# Substitutions in a minibinder against Mediator subunit 31

The target is Mediator of RNA polymerase II transcription subunit 31 from Kluyveromyces lactis.

Target sequence: MSQQASTELTIEEGELPTRFEIELEFVQSLANIPYVTYLLTQLQLWQDPKFKRYLKYLEYWHEPEYAQCIVYPNSLFVLKLLNTLFEGSTVNENGVLEGCEHVPRILQTQGTQWMNEMVERWRE

Starting binder sequence: SRWDRSLASFLLFLIEYVQDNLGKDPEKIKKLVKNLAELIEEQAKNGGMSEAYLRTLEAIKEAADTAKSLDELIEALQRLLRIVEAADQ

Predicted complex (target, then binder):
């Protein structure tokens, strides 16, 4: 709110993205289903409790003041979808999530189909 | 039509999901089914989907709310699937 905050950002990190910019880019990337599928499967994030917590943390992007910055409206849909799918999972004795083995398959099949259905409805 | 196939695919997924989780807490499974249907419904309203599409999503939510067991939920979802598949003709 004050100009002091703007000045400090300019002095400190003129060449590096802020936390806000990093999170915005990541949330918007969720609209890219193949990319999210890659994260879940190749980086094994489907079973990672830290990833689950990060997605939960990002839910604040649904609030109007943050949502207005989202260029790809499907990003918030995918964010909510992932959090819904992870909702029933728990951390096991090995430190990984159980109860979410289905997440990558659902996203790859149903998520893509839901996104395509929305696009086709708009073209009519 | 394509919306009928999209709903049929969603219903098939829900049926399979509930079948795979028969040993888990029914209230958690019903809540997930309801939350997924509600999420899709919110997107469908914003995207201008047909009333038939929205009614089917409401019926899925109602099935999750009223089913007394996961077996009853599966039967209700299977009934909805048959209706949607018949409409796809």
């Amino acid at each position: 709110m004050s100009q002091q905050a703007s000045t400090e950002l300019t002095i400190e990190e003129g060449e590096l993205p802020t936390r806000f910019e990093i999170e915005l880019e990541f949330v918007q990337s969720l609209a890219n289903i193949p990319y999210v599928t890659y994260l879940l499967t190749q980086l094994q994030l489907w079973q990672d409790p830290k990833f689950k917590r990060y997605l939960k943390y990002l839910e604040y992007w649904h609030e109007p003041e943050y949502a207005q910055c989202i260029v790809y409206p499907n990003s918030l849909f995918v964010l909510k979808l992932l959090n819904t799918l992870f909702e029933g999972s728990t951390v096991n004795e090995n430190g990984v999530l159980e109860g979410c083995e289905h997440v990558p398959r659902i996203l790859q099949t149903q998520g893509t189909q839901w996104m395509n259905e929305m696009v086709e409805r708009w073209r009519e | 039509s394509r919306w009928d196939r999209s709903l049929a695919s969603f219903l098939l997924f829900l049926i399979e999901y509930v079948q795979d989780n028969l040993g888990k807490d029914p209230e958690k499974i019903k809540k997930l089914v309801k939350n997924l249907a509600e999420l899709i419904e919110e997107q469908a309203k914003n995207g201008g989907m047909s009333e038939a599409y929205l009614r089917t999503l409401e019926a899925i939510k109602e099935a999750a709310d009223t089913a007394k067991s996961l077996d009853e939920l599966i039967e209700a979802l299977q009934r909805l699937l048959r209706i949607v598949e018949a409409a796809d003709q």

Every structure here, and every gain, loss or lack of change in binding, is computed rather than measured.

## 1. S9Q/I40M

Substituting S9Q in the binder's first helix and I40M in its second leaves predicted binding about the same. Both side chains grow longer, but the model cannot place either this mutant or the starting binder reliably, so there are no contacts to compare. The starting sequence remains the working design.

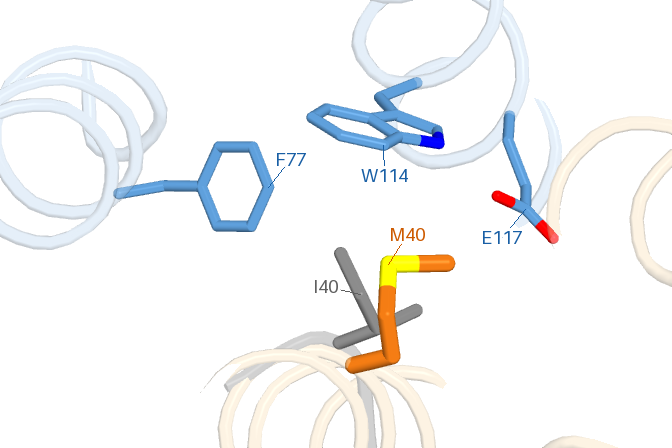
The I40M site, with the old side chain in gray, the new one in orange, and target residues F77, W114 and E117 in blue. Dashes in these pictures mark polar contacts in a single prediction; some don't hold up in repeat predictions, and the text doesn't count them.

## 2. R2L/G47V

With R2L in helix 1 and G47V in helix 2, the binder is probably less likely to bind, by the model. A charged residue and a glycine both become hydrophobic, but the pose is still uncertain and offers no explanation. Neither substitution is kept.

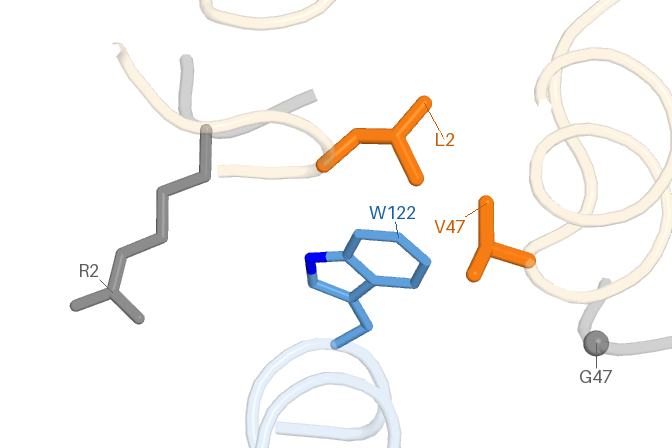
R2L/G47V and target W122, with the old binder overlaid on the new pose.

## 3. L12R/I40V

L12R in helix 1, paired with I40V in helix 2, is predicted to boost binding greatly. The binder now takes a well-defined position, with its R12 against target Q110 and its V40 against target W114.

Arginine may suit the polar surroundings of that glutamine better than leucine, while valine offers the tryptophan a hydrophobic surface with less bulk than isoleucine. Since they arrive together, neither can take sole credit. This mutant becomes the working design.

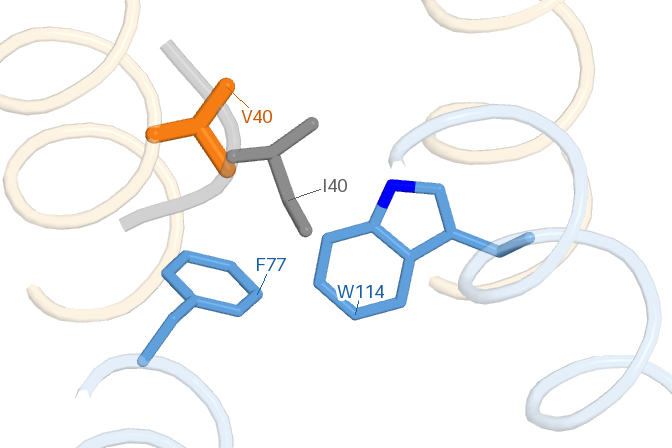
I40V shown with target F77 and W114.

## 4. F10M/Q43Y

The mutant carrying F10M in helix 1 and Q43Y in helix 2 is less likely to bind, by the model. Binder M10 touches target W114, as the phenylalanine does. Binder Y43 retains the glutamine's contacts with target F77 and W122, reaches target L76, and hydrogen-bonds to the target backbone at L76 and F77.

Elsewhere, binder S9 loses both its packing against target W114 and its hydrogen bond to target E117. Those losses, or the missing aromatic ring at binder position 10, may outweigh the additions. The pair is dropped.

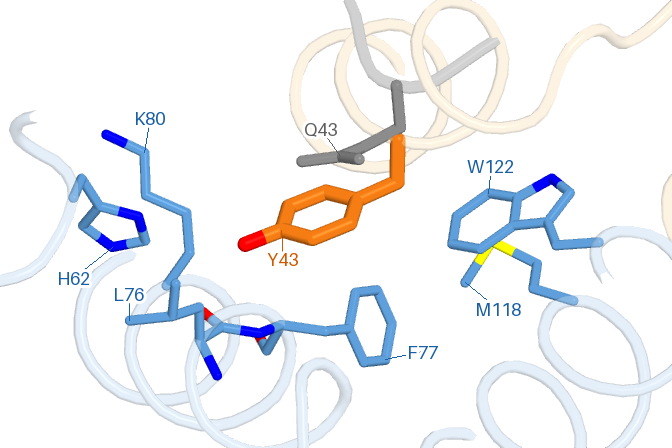
Q43Y among target H62, L76, F77, K80, M118 and W122.

## 5. S6E

On its own, S6E in helix 1 is predicted to boost binding by a wide margin. The serine rests against target E117, whereas the longer glutamate lies along target M118 and R121 and forms a salt bridge with the arginine.

Added reach and a complementary charge are the likely reasons. Farther along the binder, D20 and K24 also gain hydrogen bonds to target H102 and G99, respectively. S6E joins the working design.

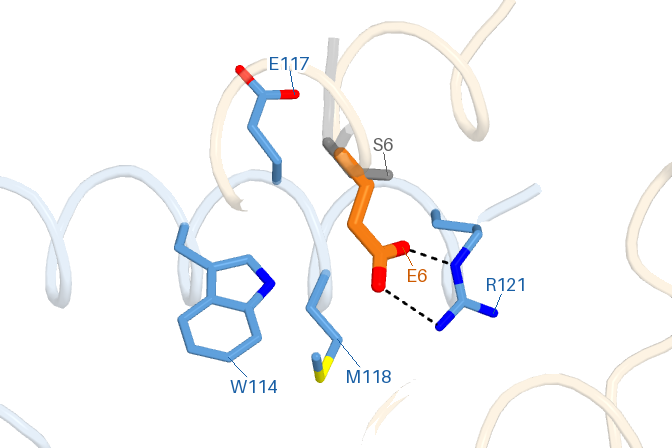
S6E with target W114, E117, M118 and R121.

## 6. S9K/Q43M

Combining S9K in helix 1 with Q43M in helix 2 is predicted to diminish binding sharply. In the working design, S9 sits against target W114, and Q43 against target F77 and M118. The mutant has no dependable pose. A long, charged lysine may fit poorly where serine meets the tryptophan, although this pair cannot separate the two effects. Both are discarded.

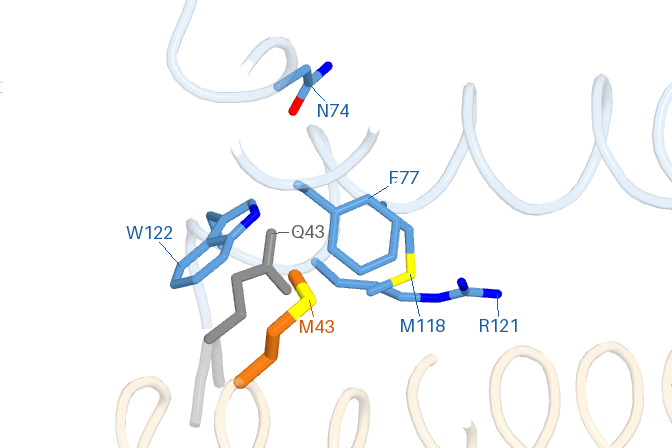
Q43M with target N74, F77, M118, R121 and W122.

## 7. G47Q

The single substitution G47Q, in helix 2, makes the binder far less likely to bind, by the model. The glycine has no consistent target contact, while the glutamine both touches and hydrogen-bonds to target W122.

However, binder R2, W3 and E6 all stop packing against target R121. A side chain here seems to gain a local contact at the expense of a more valuable cluster. The working design keeps its glycine.

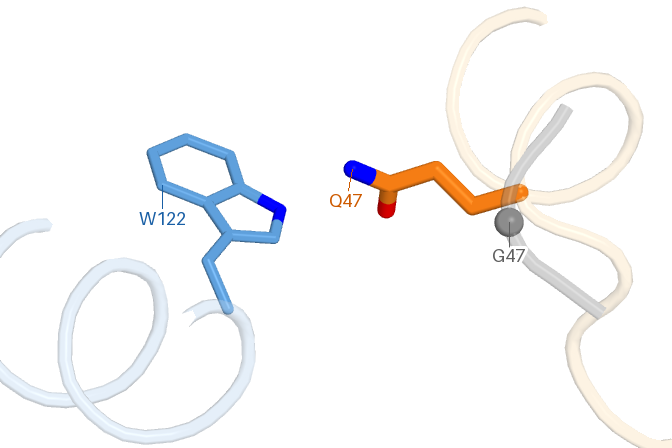
G47Q beside target W122.

## 8. S9L/N35H

Together, S9L in helix 1 and N35H in helix 2 are predicted to diminish binding severely. Beforehand, binder S9 contacts target W114 and binder N35 hydrogen-bonds to target E87. Afterward, the model cannot settle on a placement. Leucine may crowd the tryptophan, histidine may fail to replace the asparagine's hydrogen bond, or both. Neither is carried forward.

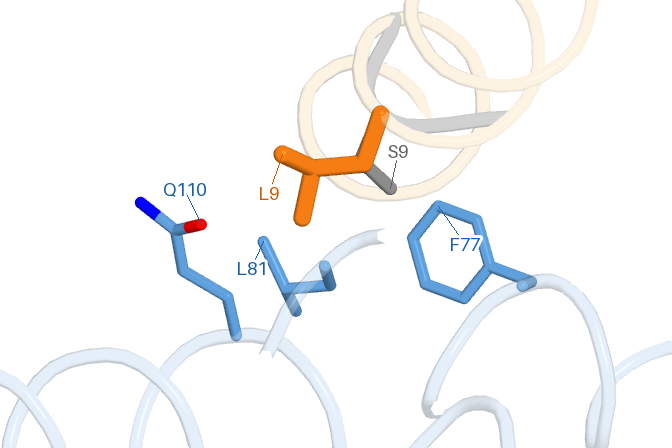
S9L with target F77, L81 and Q110, the old binder superimposed on the new pose.

## 9. R5K/Q43M

Predicted binding is essentially unchanged by R5K in helix 1 plus Q43M in helix 2. Lysine preserves the positive charge and, like the arginine, only grazes target E117. Methionine, close to glutamine in size, meets the same target residues, F77 and M118.

Because Q43M is tolerated here, S9K becomes the likelier cause of the predicted loss in mutant 6. The working design stays as it is.

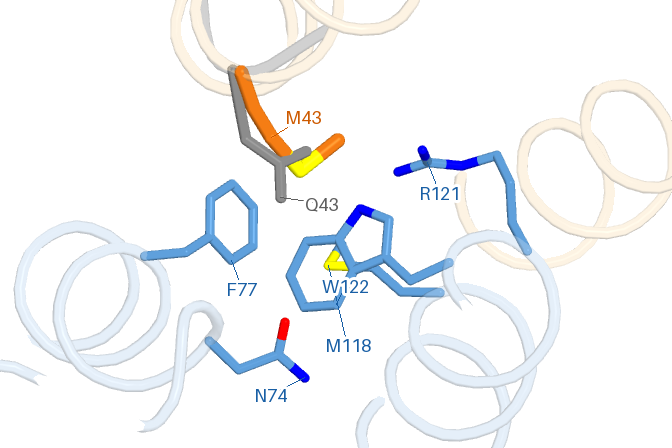
The Q43M site and target N74, F77, M118, R121 and W122.

## 10. N21W/Q43W

Placing a tryptophan in helices 1 and 2 through N21W/Q43W leaves the binder much less likely to bind, by the model. Binder position 21 trades a glancing contact with target H102 for packing against target E101. Binder position 43 moves from target F77 and M118 to target L76, F77 and W122.

Meanwhile, binder R2 and E6 lose their packing against target R121, and binder F13 separates from target L85. As in mutant 4, a ring at position 43 may unsettle contacts on helix 1, though neither ring is tested alone. The mutant is set aside.

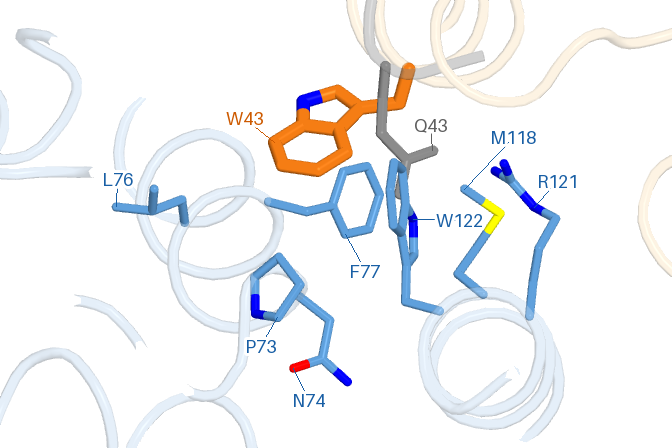
Q43W among target P73, N74, L76, F77, M118, R121 and W122.

## 11. W3Y/K28S

W3Y in helix 1 with K28S in helix 2 is predicted to diminish binding greatly. Binder W3 lies against target R121 in the working design, while binder K28 has no regular partner on the target. The mutant cannot be positioned reliably, so the contacts leave the cause open. Both substitutions are left behind.

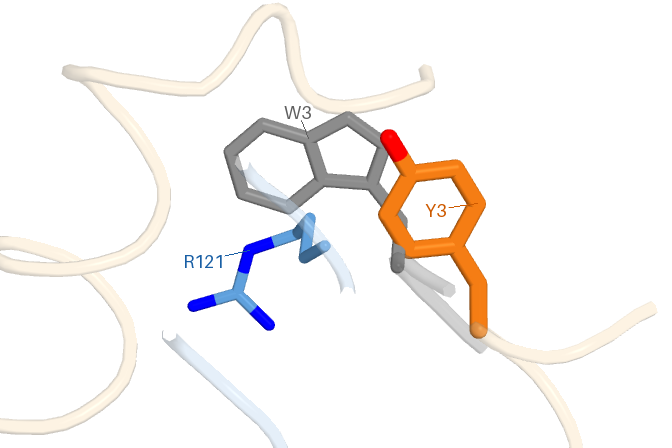
W3Y shown with target R121.

## 12. R2Y/V40R

By the model, a binder with R2Y in helix 1 and V40R in helix 2 is far less likely to bind. The tyrosine still touches target R121 and E124 but cannot keep the arginine's salt bridge to the latter. Binder R40 stays against target W114 and pairs with target E117, yet it also brings positive charge close to target R121.

The pose shifts, and binder E6 no longer packs against target M118 or R121. The lost salt bridge, the repulsion and the extra bulk could each contribute. The working design is unchanged.

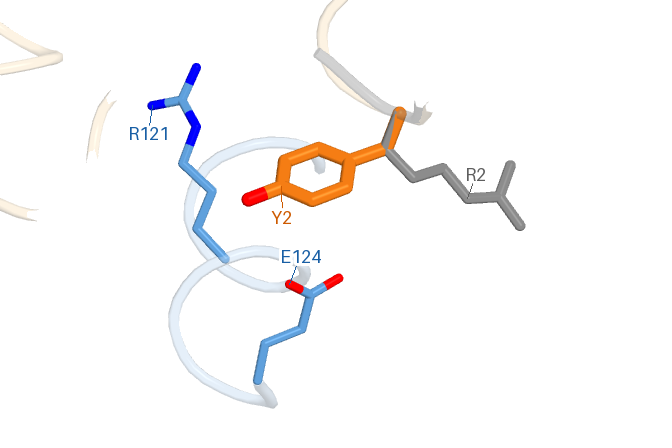
R2Y with target R121 and E124, the old binder laid over the new pose.

## 13. W3E/L32I

Introducing W3E in helix 1 and L32I in helix 2 is predicted to boost binding. Binder position 3 gives up its contact with target R121 and finds no steady replacement. Binder position 32 moves from target T84 and L85 to target E87, and binder Q43 exchanges target M118 for W122.

These contacts do not clearly explain the gain. A glutamate near the start of a helix can stabilize it, but that is only a possibility here. Both substitutions enter the working design.

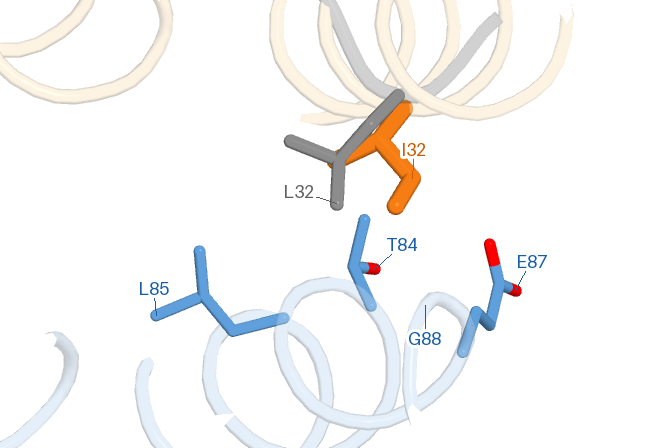
L32I with target T84, L85, E87 and G88.

## 14. F10Y

Adding a hydroxyl through F10Y, in helix 1, makes the binder less likely to bind, by the model. Either ring rests against target W114, but the mutant loses the hydrogen bond between binder E16 and target Q110. The site may prefer a wholly nonpolar ring, which would also fit the result for F10M/Q43Y. Phenylalanine stays.

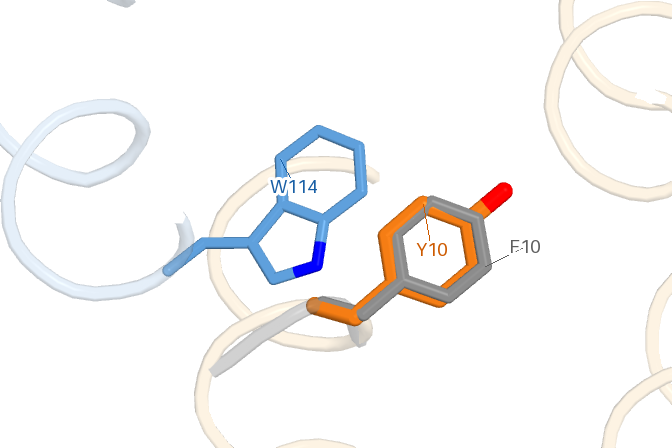
F10Y beside target W114.

## The best design and what the target wants

Mutant 13 ranks highest in the series. It differs from the start by W3E/S6E/L12R/L32I/I40V, has a confidently modelled interface, and is predicted to be far more likely to bind.

Final binder sequence: SREDRELASFLRFLIEYVQDNLGKDPEKIKKIVKNLAELVEEQAKNGGMSEAYLRTLEAIKEAADTAKSLDELIEALQRLLRIVEAADQ

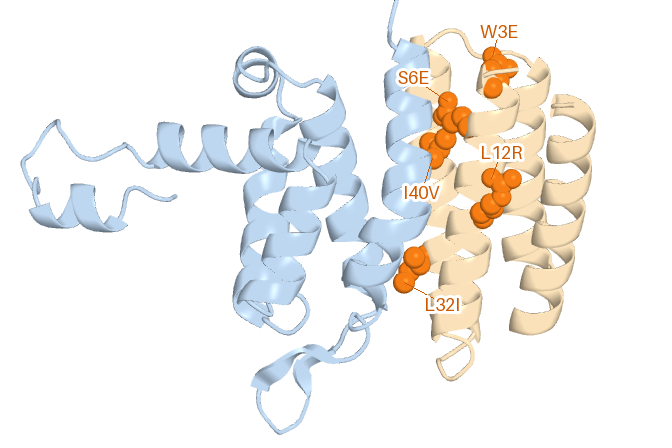
The whole final complex, with the target in pale blue, the binder in pale orange, and side chains that differ from the start as orange spheres.

The predictions favor a close fit around target W114, supplied by binder S9, F10, F13 and V40: a small residue, nonpolar rings and a compact hydrophobic side chain. Binder Y17, L36 and L39 extend the packing across target F77, L81, T84 and L85.

Around that core, they favor complementary polar groups. The clearest case is glutamate at binder position 6, facing target R121. In the final model, binder R5 and K24 also form salt bridges with target E117 and E101, while binder E16 and N35 hydrogen-bond to target Q110 and E87. Binder E3, R12, I32 and V40 are supported only as members of pairs.

The predictions also favor keeping glycine at binder position 47, phenylalanine over tyrosine at 10, and a flexible glutamine or methionine at 43. With less certainty, since the evidence comes from paired substitutions, they argue against lysine or leucine at 9, arginine at 40, large rings at 43, and giving up the arginine at 2. Added contacts are not enough in themselves: several mutants gain some while loosening binder E6 from target R121, and each of those is predicted to bind much less well.